# Fitting a minibinder to a polymerase beta nucleotidyltransferase domain

How does a small protein hold on to a surface where acidic and basic side chains lie beside exposed backbone and hydrophobic patches? Every polar group it buries gives up water and needs a partner in return. That is the problem posed by this site on a polymerase beta nucleotidyltransferase domain-containing protein from Hyphomicrobiales.

Target sequence: MARPNPESALRFPLSTIFGTEANVRVMRELSLHGGQLSVGNLINRTKISRPPILASLATLTSFQIVTESGTGYARLFSLNRGSPFYTPVQALFETEERRFADILAAVKECASLFGDKVVAAWVFGSVARGEDKASSDLDVALIADAPDIETIQNGSIDFLAAKGKELSFAPSINTLSITDLKRLRQSDDPLWKAFLNEGLVVLGPRPESIAM

Starting binder, 65 residues: MSAEQYLAKLEEIVEDYENGEIDAEHARRRFQNAFRMFEIVGGDDPEAQERAEALLERLREALAS

Predicted structure:
Amino acid sequence: MARPNPESALRFPLSTIFGTEANVRVMRELSLHGGQLSVGNLINRTKISRPPILASLATLTSFQIVTESGTGYARLFSLNRGSPFYTPVQALFETEERRFADILAAVKECASLFGDKVVAAWVFGSVARGEDKASSDLDVALIADAPDIETIQNGSIDFLAAKGKELSFAPSINTLSITDLKRLRQSDDPLWKAFLNEGLVVLGPRPESIAM
Amino acid sequence: MSAEQYLAKLEEIVEDYENGEIDAEHARRRFQNAFRMFEIVGGDDPEAQERAEALLERLREALAS
């Protein structure tokens, strides 16, 4: 079993700075917050236990990308504004946040292409629950009158496939009528429960308001 | 995250700024991002929109002082 040769820390710090999930999550929380956070704050925000948080902070501080202030119980950490990496790291996490907003905006734009024919649009499934994996689809529900379903399904597939190439996601579109929703509710279908319990409303009313 | 959760996040950002925990640059950026998400997932709820706009006004006043 061969290991790669160690890289120069001074020349190639990114391999270490971004080399663990804990390091990435700590930097995300510090970047998004913008001020100072305690170890306890970081544990709560990341849901990572204390030992890897402390190891991460020690590593990031040794690379001077994080600074520490205070002592004892008042130890506070922040991204080092004097670091050459401060602005690029901020921009990276801003891009991460903006991309997800752009994905949801694309769903809203898609639904809006059909004017009043789409009466509601919801994101559901693992993405809505925050449990998705890289291989997961973005589950989208579009609600329309029965005569329009085929046209809307086909048009939305085309539109969101293009957006998926642009923004790196795989859409999965379900166009349903209000009659379909009432049937799903009456049968207590798992799909109805998903809309009700998980749905992010991107356009129009909530599931419980439309299927009554 | 629901419209109600984004409203709570908007309020948290304003409070963080008012309490001196973050600077103006981060407060504006965080608020703008959360407000955009609220507008995307908030639907057409006039009461929620009114609350979000009140938080925007509150932040603008805090930034001006």
């Amino acid at each position: 079993m061969a290991r790669p040769n160690p890289e120069s820390a001074l020349r190639f710090p990114l391999s270490t700075i971004f080399g663990t999930e804990a390091n990435v999550r700590v930097m995300r929380e510090l970047s998004l917050h913008g001020g100072q956070l305690s170890v306890g704050n970081l544990i709560n925000r990341t849901k990572i236990s204390r030992p890897p948080i402390l190891a991460s902070l020690a590593t990031l501080t040794s690379f001077q990308i994080v600074t520490e202030s205070g002592t004892g119980y008042a130890r506070l950490f922040s991204l080092n504004r004097g670091s050459p990496f401060y602005t690029p790291v901020q921009a990276l996490f801003e891009t991460e946040e903006r991309r997800f907003a752009d994905i949801l905006a694309a769903v809203k734009e898609c639904a809006s292409l059909f004017g009043d024919k789409v009466v509601a649009a919801w994101v559901f499934g693992s993405v809505a629950r925050g449990e998705d994996k890289a291989s997961s689809d973005l589950d989208v529900a579009l609600i329309a009158d029965a005569p329009d379903i085929e046209t809307i399904q086909n048009g939305s597939i085309d539109f969101l496939a293009a957006k998926g190439k642009e923004l790196s996601f795989a859409p999965s579109i379900n166009t349903l009528s209000i009659t379909d929703l009432k049937r799903l509710r009456q049968s207590d279908d798992p799909l109805w429960k998903a809309f009700l319990n998980e749905g992010l409303v991107v356009l129009g009313p909530r599931p419980e308001s439309i299927a009554m | 995250m629901s419209a109600e959760q984004y409203l709570a996040k908007l309020e948290e950002i304003v409070e963080d700024y008012e309490n001196g925990e973050i600077d103006a640059e981060h407060a504006r950026r965080r608020f703008q991002n959360a407000f955009r998400m609220f507008e995307i997932v908030g639907g057409d709820d006039p009461e929620a929109q009114e609350r979000a706009e009140a938080l925007l006004e509150r932040l603008r006043e805090a930034l001006a002082s």

All structures and binding effects here, however believable, are computed rather than measured. Every mutation is in the binder, and each variant is built on and compared with the running best, initially the starting design.

## The face of helix 2

If I introduce Glu25→Asp + Arg30→Lys, does binding go down? Yes, predicted binding drops sharply. Binder Arg30 lies against target Leu32 and His33 and hydrogen-bonds to their backbone, while Glu25 only grazes target Arg81. Both mutations conserve charge, yet the variant cannot be placed reliably on the target, and neither can be blamed alone.

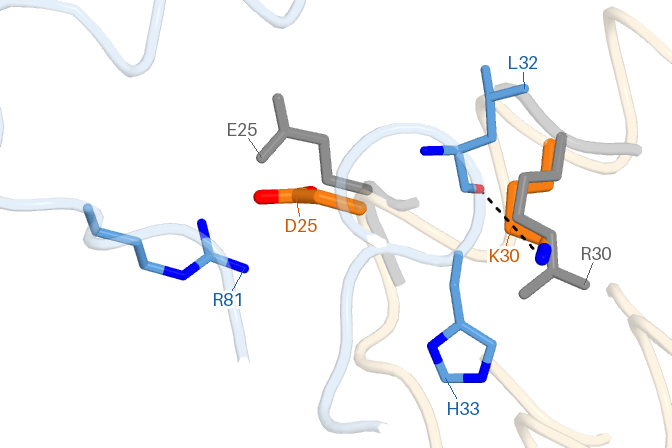
Arg30→Lys + Glu25→Asp, with old side chains in gray, new ones in orange, and target Leu32, His33 and Arg81 in blue. The close-ups each come from a single predicted structure, whose polar contacts are dashed; the text counts only contacts that most of the models share.

Before I order Ile40→Val, does it hurt binding? Yes, modelled binding suffers badly. Binder Ile40 rests on a hydrophobic patch formed by target Ala101, Leu104 and Ala105. Valine is just one carbon smaller, but no dependable complex emerges, suggesting that this design relies on filling the patch.

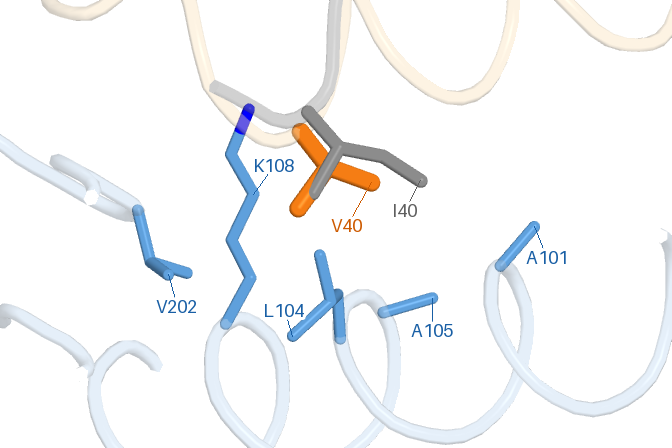
Ile40→Val beside target Ala101, Leu104 and Ala105.

Is binding lost with Asn33→Arg? No, the prediction is a gain. Binder Asn33 hydrogen-bonds to target Glu97. Arginine forms salt bridges with target Glu94 and Glu97 and reaches the backbone of target Leu32, so its length and positive charge probably suit this acidic spot. Binder Asp44 also gains a hydrogen bond to the backbone of target Gly204. This variant becomes the running best.

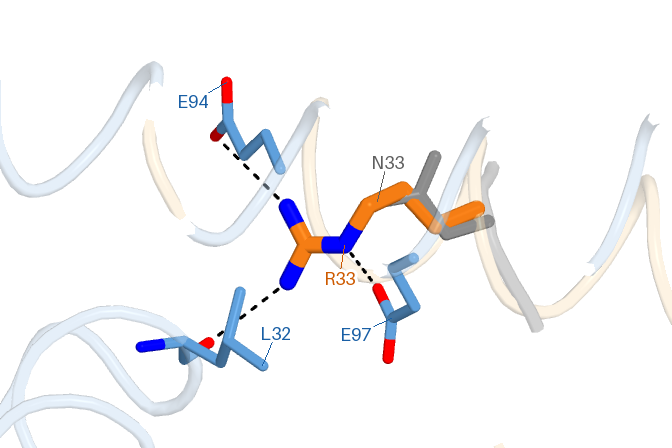
Asn33→Arg with target Leu32, Glu94 and Glu97.

If I make Arg36→Tyr + Ile40→Val, does binding fall? Yes, it is predicted to fall. Tyrosine replaces a salt bridge to target Asp102 with a hydrogen bond, and valine keeps target Leu104 and Ala105 but loses Ala101. Weaker charge pairing and thinner packing may both contribute.

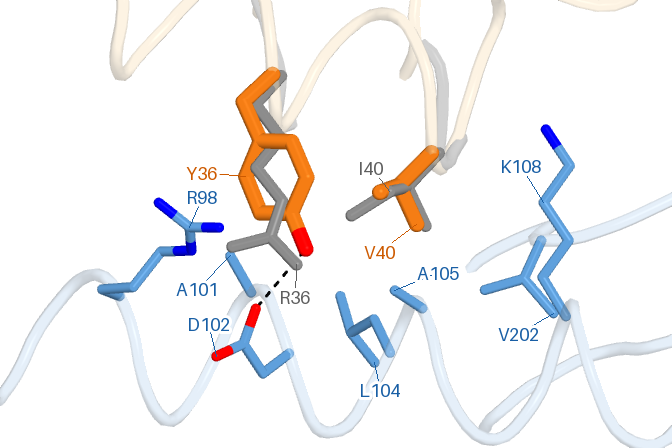
Arg36→Tyr + Ile40→Val near target Arg98, Ala101, Asp102, Leu104 and Ala105.

Before Arg36→Lys + Met37→Leu goes on my order sheet, does it harm binding? Yes, the computed loss is large. Binder Arg36 pairs with target Asp102, and Met37 lies across target Phe100, Ala101 and Leu104. The variant has no trustworthy bound structure. Shorter lysine or branched leucine may fit poorly despite the similar chemistry.

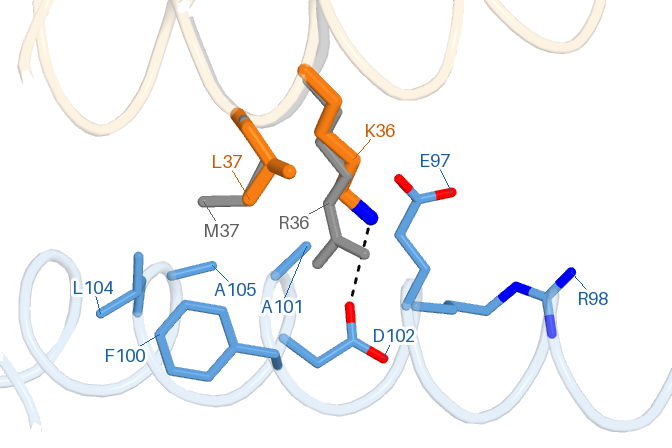
Arg36→Lys + Met37→Leu facing target Phe100, Ala101, Asp102 and Leu104.

Is binding lost with Arg30→Tyr + Ile40→Leu? Yes, predicted binding declines. Tyrosine spreads over target Ser31 through Gly34 and hydrogen-bonds to target Gln90. Leucine covers the same patch as isoleucine, but the binder backbone at positions 39 and 40 loses its hydrogen bonds to target Lys108. The broader contact at one end of the helix may come at the other end's expense.

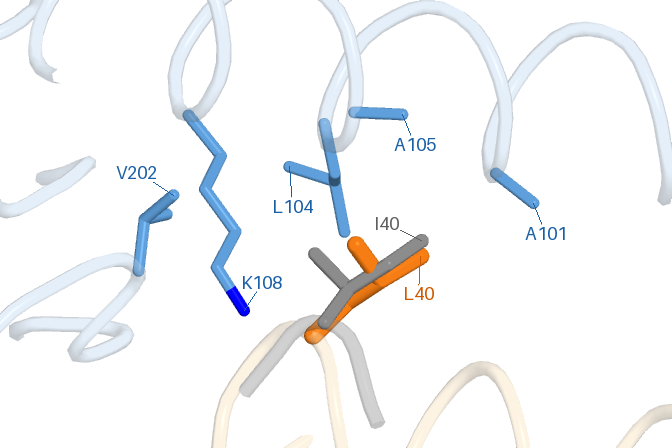
Ile40→Leu with target Ala101, Leu104, Ala105 and Lys108.

## Around the target's His33 and the adjoining loop

If I introduce Asp16→His + His26→Phe, does binding go down? Yes, modelled binding drops. Binder His16, on helix 1, gains a hydrogen bond to target His33, but phenylalanine cannot keep those that His26 makes to target Arg81, Tyr86 and Gln90. Binder Asp23 also loses its salt bridge to target Arg81, and binder Arg30 shifts off target His33. The new rings may be disturbing their neighbours.

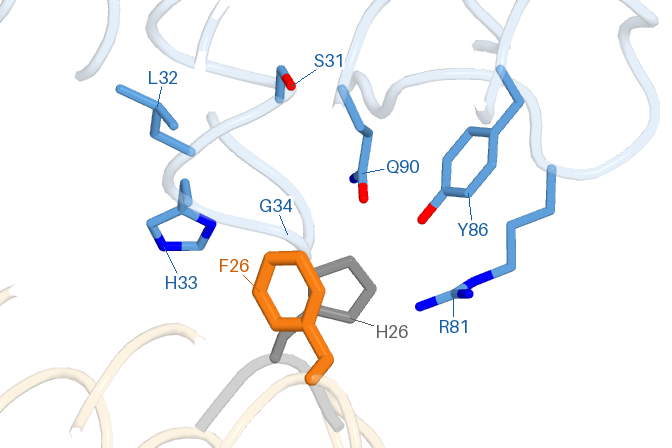
His26→Phe among target His33, Gly34, Arg81, Tyr86 and Gln90.

Before I order Ile22→Ala + Arg33→Met, will binding suffer? Yes, it is expected to suffer greatly, and no credible docking remains. Alanine trims a loop side chain that leans on target His33, while methionine removes the charge facing target Glu94 and Glu97. Losing those salt bridges is a plausible cause, though the loop may matter too.

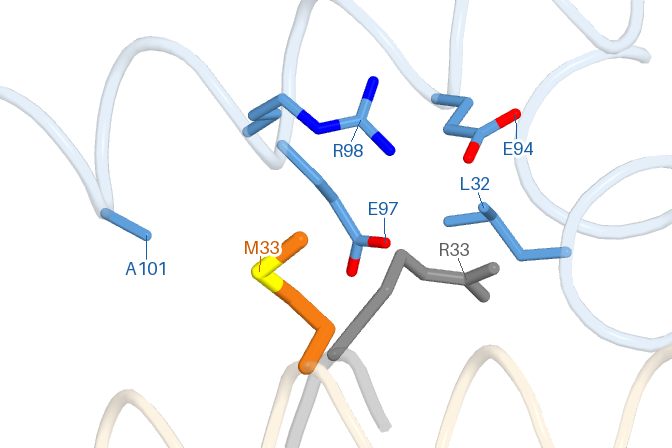
Arg33→Met near target Leu32, Glu94 and Glu97.

Is binding lost with Glu21→Gly? No, it is preserved in the prediction. This binder loop residue only brushes target Gly35, and glycine likewise skims target Gly35 and Gln36, so there seems little to lose. The mutation is not carried forward.

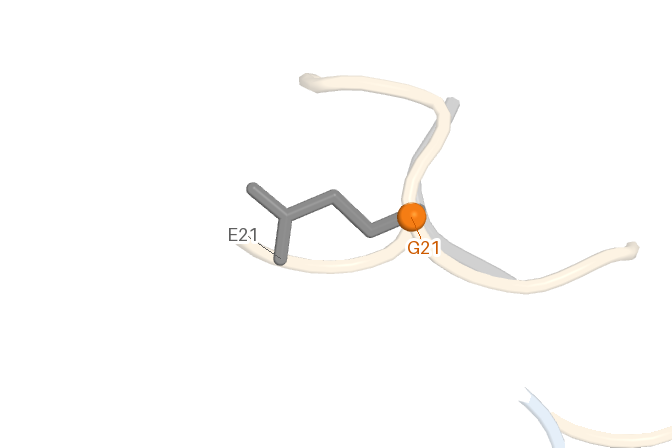
Glu21→Gly, with no target residue close enough to draw.

## Helix 2 and the loop beyond it

If I try Arg30→Gln + Ile40→Trp, does binding drop? Yes, computed binding falls steeply, leaving the binder's placement uncertain. Tryptophan may be too bulky for the isoleucine's seat on target Ala101, Leu104 and Ala105, although the simultaneous change beside target Leu32 and His33 prevents a clean verdict.

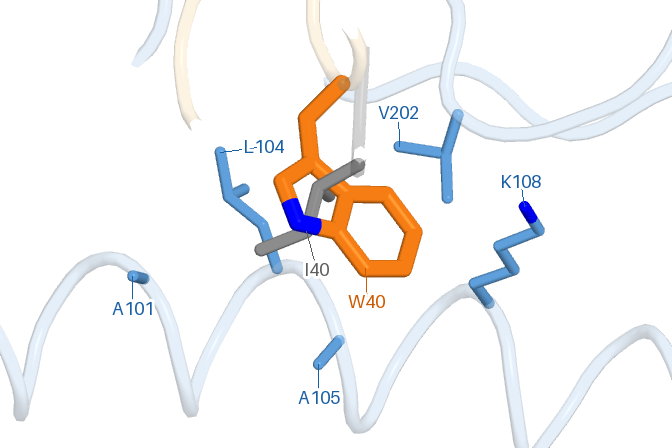
Ile40→Trp against target Ala101, Leu104 and Ala105.

Before I add Arg30→Ala + Asp44→Gln to the order, does it hurt? No, it is predicted to be essentially neutral. Alanine gives up nearly all of arginine's contact with target Leu32 and His33, while loop position 44 moves its hydrogen bond from the backbone of target Gly204 to that of Val201. Binder Arg30 thus appears dispensable, unless glutamine compensates. The running best stands.

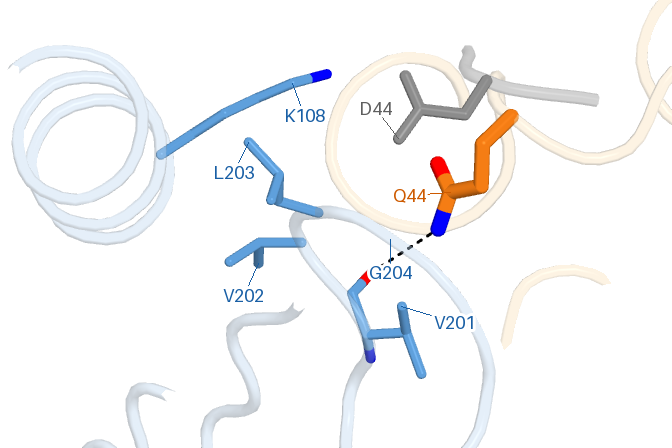
Asp44→Gln beside target Lys108 and Val201 through Gly204.

Is binding lost with His26→Met + Val41→Ile? No, modelled binding improves. Methionine stays against target Gly34 without histidine's hydrogen bonds, so those appear not to be required. Valine scarcely reaches target Leu104 and Val201, whereas isoleucine settles on target Leu200, and binder Met1 now meets target Phe100. Added hydrophobic contact may explain the gain, and both mutations enter the running best.

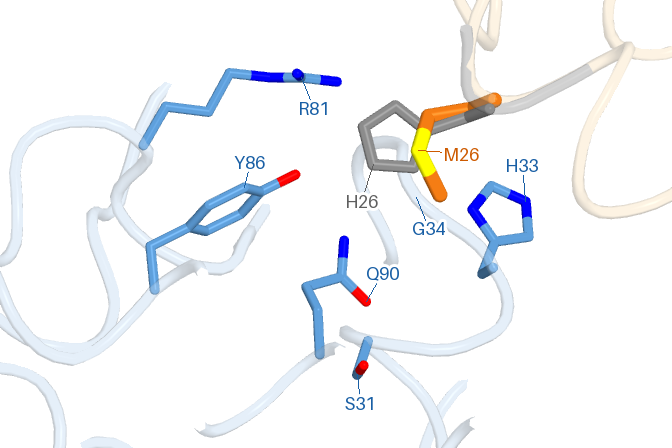
His26→Met with target Gly34, Arg81, Tyr86 and Gln90.

If I introduce Met37→Thr + Arg60→Glu, does binding weaken? Yes, it is expected to. Short, polar threonine loses target Phe100 and hardly reaches Ala101 and Leu104. Position 60, on helix 3, has no lasting target contact either way. Lost packing is the likelier cause, despite a new salt bridge between binder Asp44 and target Lys108.

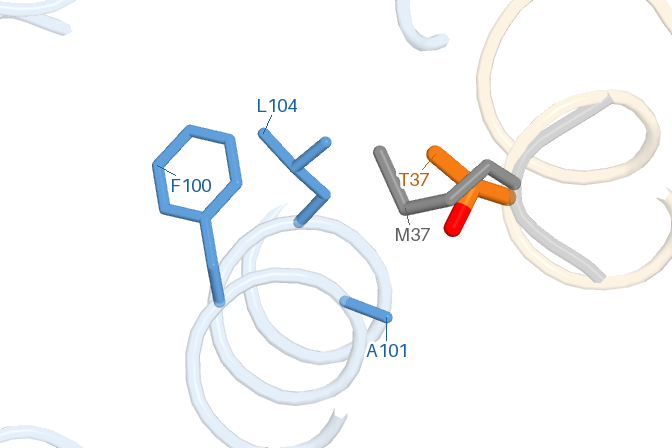
Met37→Thr opposite target Phe100, Ala101 and Leu104.

Before I order Arg29→Met + Asp44→Glu, does it hurt binding? Yes, predicted binding suffers. Methionine forfeits the salt bridge to target Glu94. Glutamate keeps the hydrogen bond to the backbone of target Gly204 and adds contact with target Leu203, apparently too little to make up for the lost charge pair.

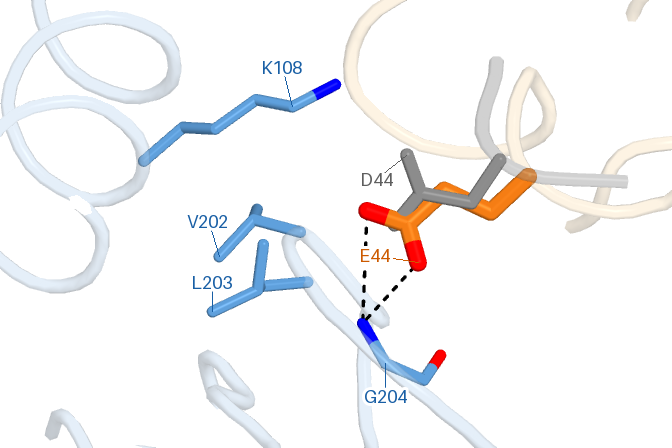
Asp44→Glu alongside target Leu203 and Gly204.

## Helix 1 and the rim of the interface

Is binding lost with Ile13→Thr + Gln32→Glu? No, computed binding improves, and this variant becomes the running best. Neither position, on helices 1 and 2 respectively, touches the target steadily before or after, and the backbone of binder Ile40 loses its hydrogen bond to target Lys108. The contacts do not explain this gain.

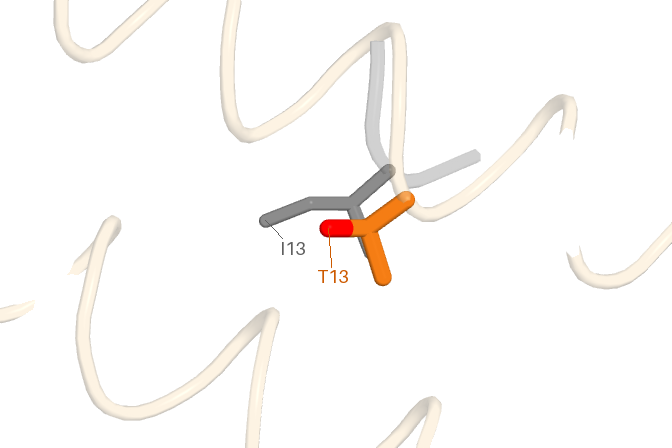
Ile13→Thr, with no target residue near enough to show.

If I make Glu12→Gln + Arg30→Tyr, does binding go down? Yes, the predicted drop is large, with no convincing complex. Glutamine lacks the charge that pairs binder Glu12 with target Arg45, and tyrosine puts a rigid ring where arginine meets target Leu32 and His33. Either could be responsible.

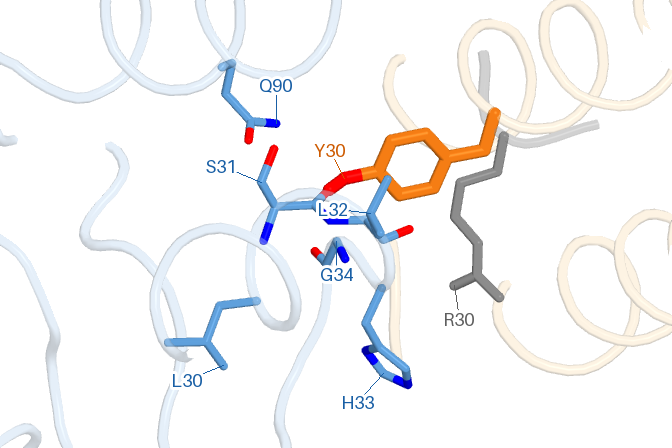
Arg30→Tyr near target Ser31, Leu32, His33, Gly34 and Gln90.

Before I send off Asp16→Glu + Asp44→Leu, does it harm binding? Yes, modelled binding declines. Either acid at position 16 hydrogen-bonds to target His33, and in this background neither residue at position 44 holds a stable target contact. The contacts leave the loss unexplained, and the running best is unchanged.

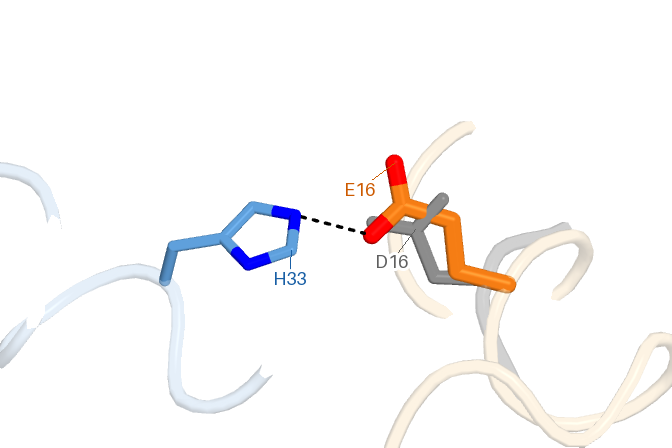
Asp16→Glu next to target His33.

## The whole interface

The best design overall carries Ile13→Thr + His26→Met + Gln32→Glu + Asn33→Arg + Val41→Ile. It is predicted to bind far better than the start, with a confidently modelled interface.

Final sequence: MSAEQYLAKLEETVEDYENGEIDAEMARRRFERAFRMFEIIGGDDPEAQERAEALLERLREALAS

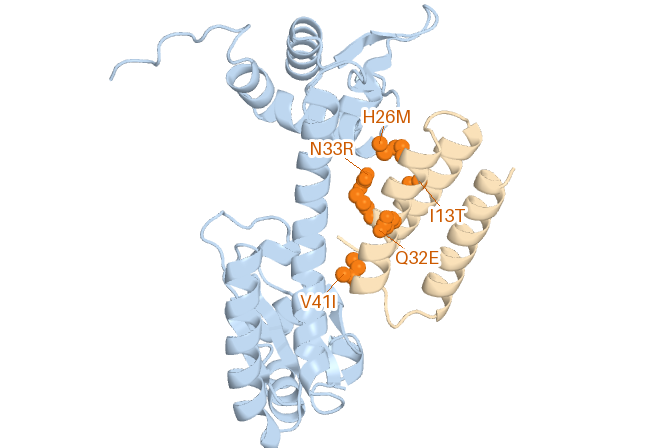
The final complex, with the target in pale blue, the binder in pale orange, and side chains that differ from the start as orange spheres.

So what does this target want from a binder? The predictions favor a helix 2 that presents arginines followed by hydrophobic side chains. Binder Arg29, Arg33 and Arg36 meet the target's acidic Glu94, Glu97 and Asp102, with Arg33 the only gain traced to a single mutation. Binder Met37 and Ile40 then cover target Phe100, Ala101, Leu104 and Ala105. At the rim, the binder's acidic Glu12, Asp16 and Asp23 pair with target Arg45, His33 and Arg81, respectively.

The predictions also favor binder Met26 with Ile41, and Thr13 with Glu32, though each is tested only as a pair. They tolerate glycine at position 21, and alanine at 30 alongside Gln44. They argue against removing the arginines that face the acidic stretch, shortening Met37, or placing tyrosine at 30 or phenylalanine at 26, all on evidence from paired mutations. The clearest warning is at Ile40, where even valine carries a large predicted cost in the starting design.